A nanobody against a DUF1311 domain-containing protein

A tryptophan on one of the target's helices is the most distinctive residue of this largely helical site. The target is a DUF1311 domain-containing protein from Pseudomonadota, and the binder is a nanobody. Every structure and every change in binding described here was computed, not measured.

Target sequence: MSKPIRLSFIAFVLYSPFAFAEPLPKSAKEAGARYAQALGAAETCDGLRVGKMAEALKNEFSGNDLKAFNAQAADVYASWQKVKNCSRPLDPNPCRIMIQLSCQSAVSEIGPEGSAIPHLLEIGGH

Starting nanobody: QVQLVESGGGLVQPGGSLRLSCVASGFTFSRYAMNWFRQAPGKEREFVAGVVANSGTTYYADSVKGRFTVSRDDAKNTVYLQMNSLKPEDTGVYYCKRVVSSFGDDLWGQGTQVTVSS

The two are predicted to dock like this:
Amino acid sequence: MSKPIRLSFIAFVLYSPFAFAEPLPKSAKEAGARYAQALGAAETCDGLRVGKMAEALKNEFSGNDLKAFNAQAADVYASWQKVKNCSRPLDPNPCRIMIQLSCQSAVSEIGPEGSAIPHLLEIGGH
Amino acid sequence: QVQLVESGGGLVQPGGSLRLSCVASGFTFSRYAMNWFRQAPGKEREFVAGVVANSGTTYYADSVKGRFTVSRDDAKNTVYLQMNSLKPEDTGVYYCKRVVSSFGDDLWGQGTQVTVSS
């Protein structure tokens, strides 16, 4: 006679930081883009850091999916380096606007309450 | 297949107006910021306007503030650029872009030509 599933087991799953509150992205490419968005934003934007869910997301992929993940992540990360290193000495406002938009988008989409994938990016030090 | 398709470009006199549309397919449009860029011949692509997902906050290049309005309709998977008081300097190919960084090579449209003739 099998034992019923205990409430404590269900509660652990509900509170586990290893479970996503939202569905995973539909594709490895989308996940790679969001992973790189987290890395780039943490390096570019004041007061942001990469969340633990970023590595958990990467670990969901292997084989050809991981190759697609990494390829997309490399492209998006390279574009974040362009944002970070944006310099227009005679007309600085376009760079400032690009950085602001990129950072606000990252927090809105992958921050603690991110509409796309929460907790890839966290607010605060460390 | 993931796709962005711009439309609404054309030839217009200085002081005129155009409304650009960019229709997205193959991805969850409401989860992405959307930007407009433009490129004049012999120049690099430059940021024009953007709209953040979720909050709907908008950003504009200084050269277009007060003349251009970016908006989005998530139900139609569409981002718009309303361009008023057009100047010859606004001539170029206009691109929409799905954003995970403002300069990223994530996803671009094919572009729509805007020509403001003097």

Residues are numbered sequentially along each chain, not by an antibody scheme. Each step made one mutation in the incumbent, the best design up to that point.

The first step was N35E, in CDR1, where the asparagine rested against the target's L101. The variant was predicted to be strongly affinity-lowering and was dropped. No reliable complex could be modelled, but a negative charge beside a leucine is probably costly to bury.

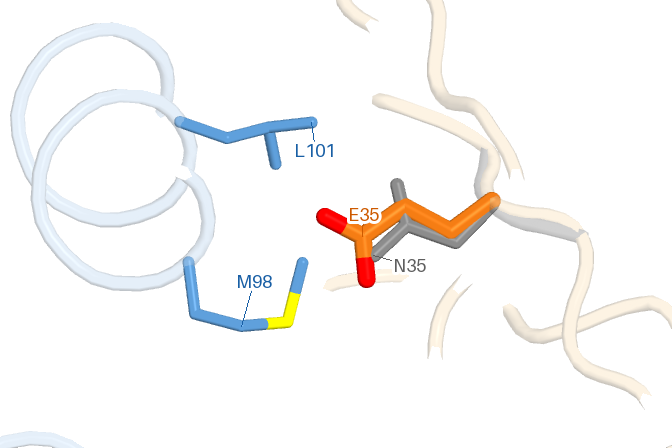
N35E overlaid on the incumbent's pose near target M98 and L101, with the old side chain gray, the new one orange and target residues blue. The close-ups each come from a single predicted structure, whose polar contacts are dashed; the text follows the consensus of the predictions, so the two can differ.

Y59P replaced a CDR2 tyrosine lying across the target's Q100, L101 and Q104. Its predicted effect was to weaken binding greatly. The variant's placement was uncertain. Proline removes a broad ring and constrains the backbone, and either could explain the loss.

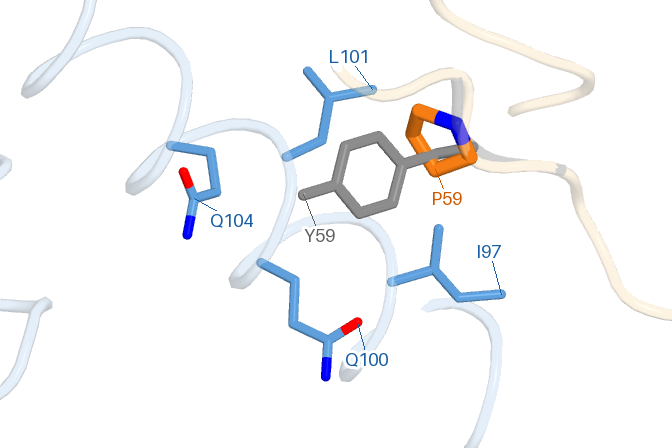
Y59P overlaid on the incumbent's pose near target Q100, L101 and Q104.

S101F changed a CDR3 serine that hydrogen-bonded to the target's S79 and touched the tryptophan, W80. Predicted affinity turned out far lower, with no dependable binding geometry. Phenylalanine cannot make that side-chain hydrogen bond and may have been too large for the space.

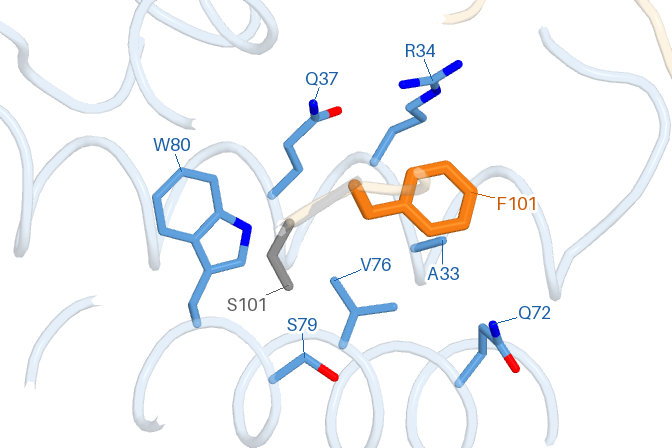
S101F with target V76, S79 and W80.

V100F enlarged the neighboring CDR3 valine, which touched the target's A33 and Q37. The model classed this variant as affinity-enhancing, and it became the incumbent. The phenylalanine lay against A33, R34 and V76, and its backbone hydrogen-bonded to W80. The ring probably filled space between two helices that valine could not span.

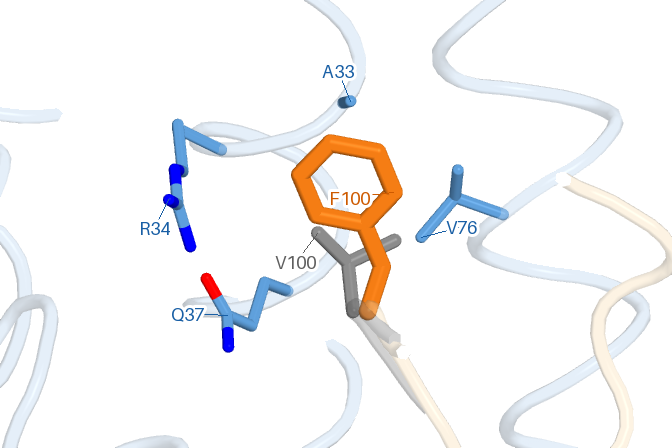
V100F with target A33, R34, Q37 and V76.

V52Y put a ring in place of a CDR2 valine that contacted the target's Q104 and S105. What it did to computed binding was weaken it severely. The complex could not be modelled with confidence; a tyrosine may simply not fit so close to the helix.

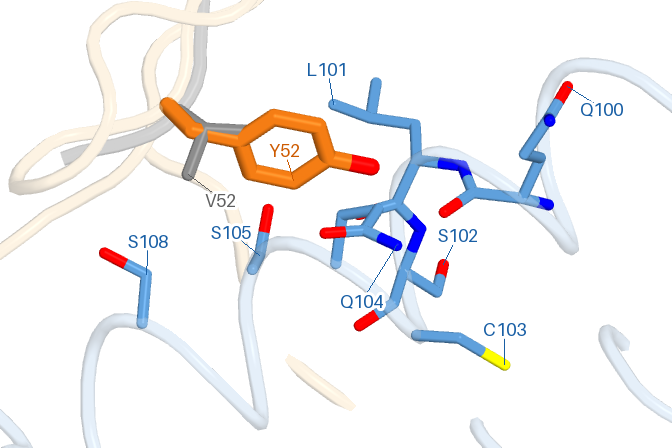
V52Y overlaid on the incumbent's pose near target L101, Q104 and S105.

G50R, also in CDR2, replaced a glycine that only grazed the target's L101. Expected affinity came out far lower, and no trustworthy arrangement emerged. A long, charged side chain probably found neither room nor a partner beside the leucine.

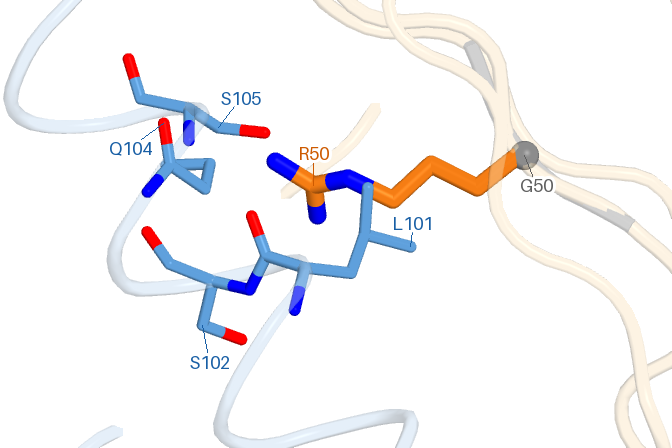
G50R overlaid on the incumbent's pose near target L101, Q104 and S105.

R31Y altered a CDR1 arginine that touched the target's A116 and hydrogen-bonded through its backbone to R34. This variant was predicted to be affinity-enhancing and was carried forward alongside V100F. Tyrosine kept both contacts and added S115, although the binder's S102 lost a hydrogen bond to the backbone of target M98. The ring may have covered the target's loop better, and removing a positive charge near R34 may also have helped.

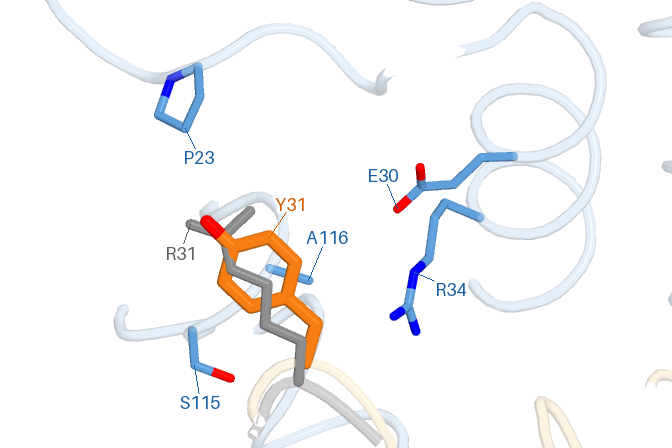
R31Y with target R34, S115 and A116.

F103S shrank a CDR3 phenylalanine nestled among the target's K82, V83, C86 and M98. The modelled result was much weaker binding. Serine only brushed S79 and V83, and the binder's framework residues F37 and F47 both lost contact with M98. Removing the ring apparently undid a hydrophobic cluster around that methionine.

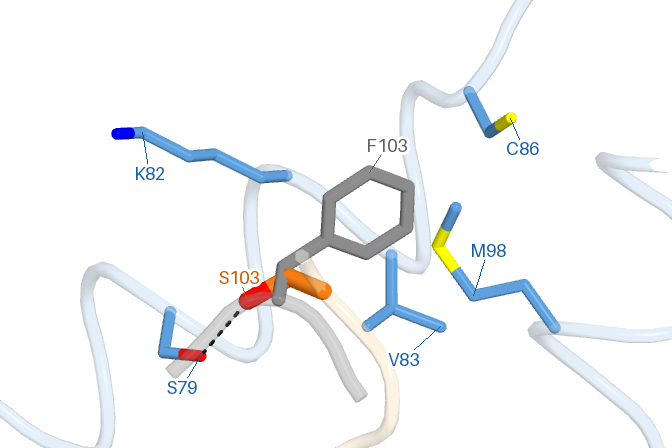
F103S with target K82, V83, C86 and M98.

Y31Q exchanged the new tyrosine, which lay on the target's S115 and A116, for glutamine. Predicted affinity turned out lower. The backbone bond to R34 and the A116 contact survived, but S115 was lost, and small gains elsewhere did not compensate. Since glutamine is also uncharged, tyrosine's advantage probably involved its ring and not just the removal of charge.

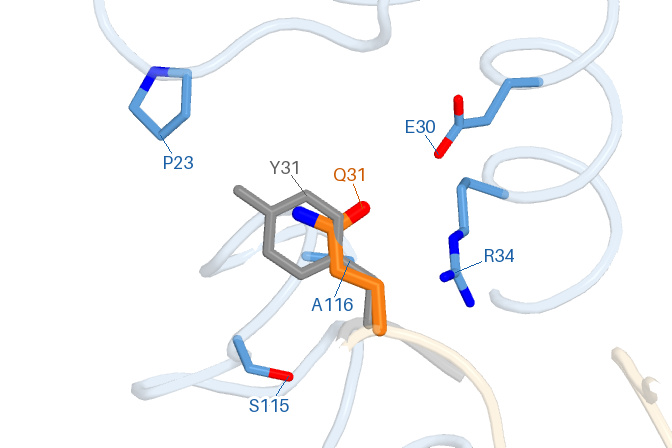
Y31Q with target R34, S115 and A116.

F103T returned to the phenylalanine among the target's K82, V83, C86 and M98. The prediction marked it as strongly affinity-lowering. There was no reliable structure to inspect, but threonine, like serine, was presumably too small and polar to stand in for the ring.

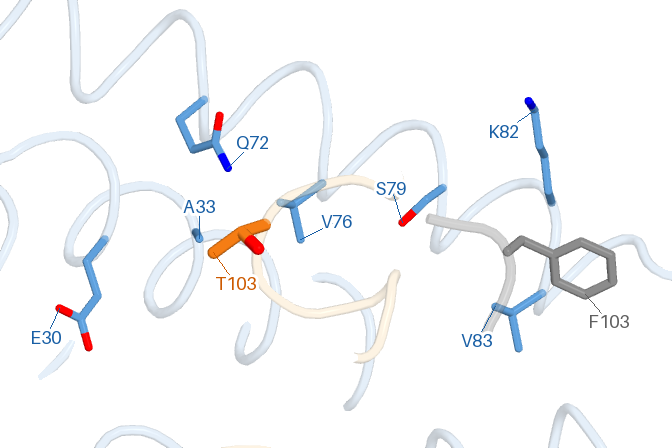
F103T overlaid on the incumbent's pose near target S79, K82 and V83.

F103Y added a hydroxyl to that same ring. What it did to predicted binding was leave it about as it was, so the incumbent stood. Tyrosine kept the same target partners, while the binder's A53 gained a contact with target E109 and its F37 lost M98. The position seemed to need a large ring and to be indifferent to the hydroxyl.

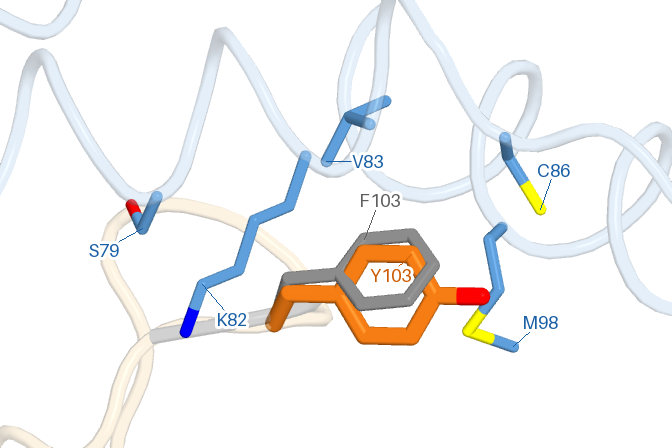
F103Y with target K82, V83, C86 and M98.

G104F gave a side chain to a CDR3 glycine that by then made only slight contact with the target's S79. Computed affinity proved far lower. The new ring did reach S79, K82, V83 and M98, but the binder's F37 and F47 came away from M98, and its F100 lost the backbone bond to W80. The ring probably wedged into an interface that already fitted, adding contacts at the expense of better ones.

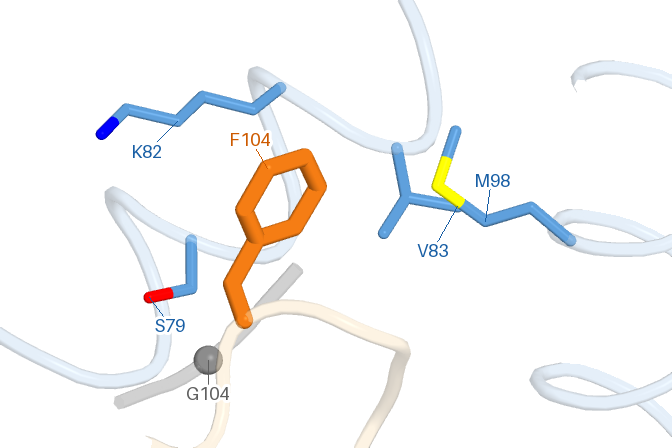
G104F with target S79, K82, V83 and M98.

V52L lengthened the valine facing the target's Q104 and S105. The variant was predicted to be affinity-lowering. Leucine kept both partners and added L101, so the contacts do not explain the loss. Taken with V52Y, it suggested that a compact side chain fits best here.

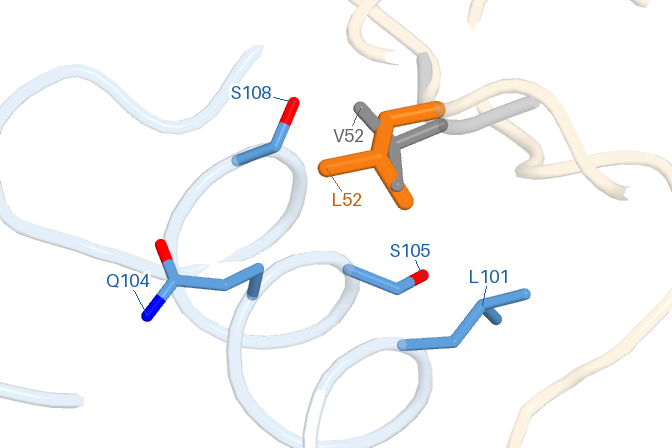
V52L with target L101, Q104 and S105.

F100M substituted a flexible chain for the ring lying against the target's A33, R34 and V76. Its expected effect was to weaken binding. Methionine reached the same residues, but the backbone bond to W80 disappeared, and the binder's F37 and F103 lost contact with M98. A rigid ring may have held CDR3 in place more effectively.

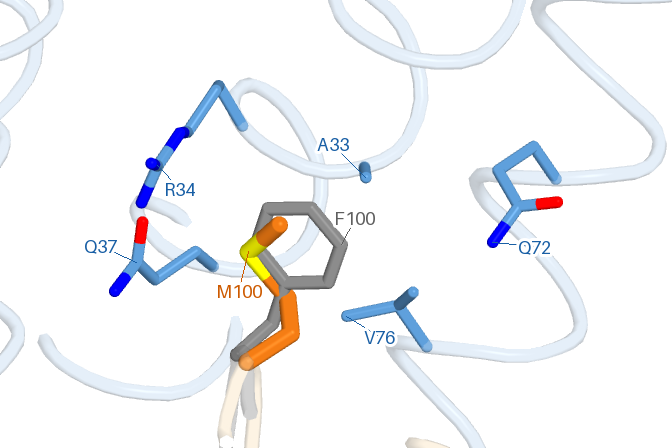
F100M with target A33, R34 and V76.

S101N revisited the serine that hydrogen-bonded to the target's S79 and touched W80. Predicted affinity turned out higher, and this design became the incumbent. Asparagine kept both interactions and reached V83 as well. Elsewhere, the hydrogen bond to target S108 passed from the binder's A53 to N54, F100 traded its backbone bond to W80 for contact with Q37, and the binder's S102 lost one hydrogen bond to the target's S102. Asparagine probably offered a little more reach while retaining the polarity that phenylalanine lacked, though the wider shifts may have contributed.

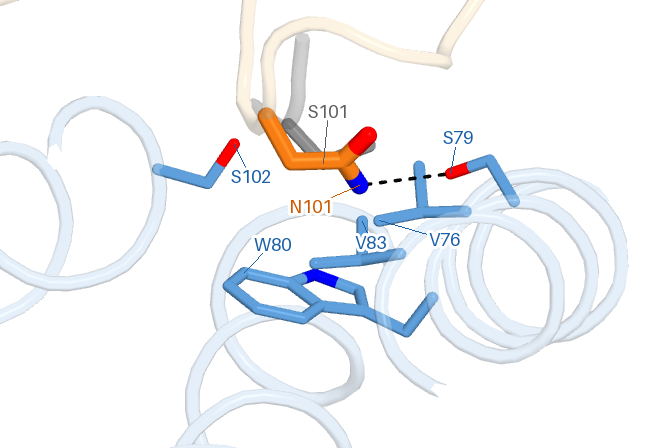
S101N with target S79, W80 and V83.

F100V restored the original valine in place of the ring, which now touched the target's A33, R34, Q37 and V76. The model rated this variant as strongly affinity-lowering. Valine held on only to Q37, by contact and a backbone hydrogen bond, and the binder's F37 lost M98. The ring's reach across the two helices evidently still mattered with the other mutations in place.

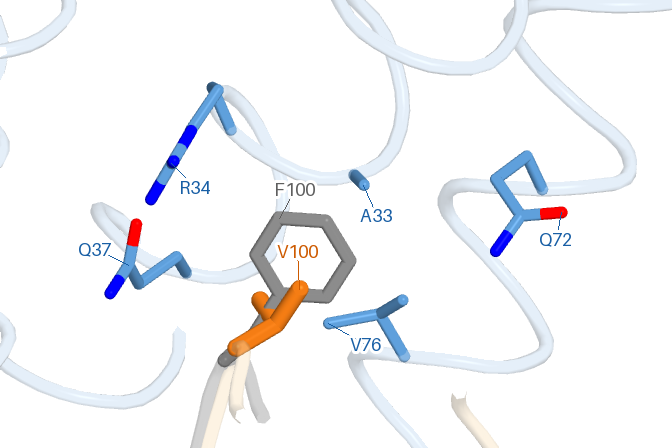
F100V with target A33, R34, Q37 and V76.

The best design overall was R31Y/V100F/S101N. It was predicted to bind far better than the starting nanobody, and its interface was modelled with confidence.

Final nanobody: QVQLVESGGGLVQPGGSLRLSCVASGFTFSYYAMNWFRQAPGKEREFVAGVVANSGTTYYADSVKGRFTVSRDDAKNTVYLQMNSLKPEDTGVYYCKRVFNSFGDDLWGQGTQVTVSS

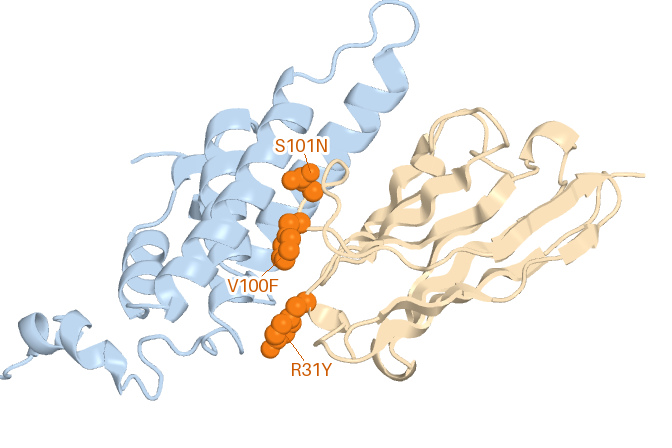
The final complex, with the target pale blue, the binder pale orange and the side chains that differ from the start as orange spheres.

For this target, the predictions favored aromatic rings at three binder positions: phenylalanine at 100 against the target's A33, R34, Q37 and V76; phenylalanine or tyrosine at 103 against K82, V83, C86 and M98; and tyrosine at 31 against S115 and A116. At 101 they favored a modest polar side chain, asparagine over serine, that could hydrogen-bond to the target's S79 while resting on W80. They also favored keeping the binder's Y59 over the helix bearing L101, and its compact V52 beside Q104 and S105. The framework rings F37 and F47 met target M98 in the best design, though neither was mutated to test its worth.

The predictions argued against charged side chains at binder positions 35 and 50, next to the target's L101, against proline at 59, and against small polar residues at 103. They also disfavored added bulk at 52 and phenylalanine at 101 or 104, so a ring appeared useful only where the target left room for one.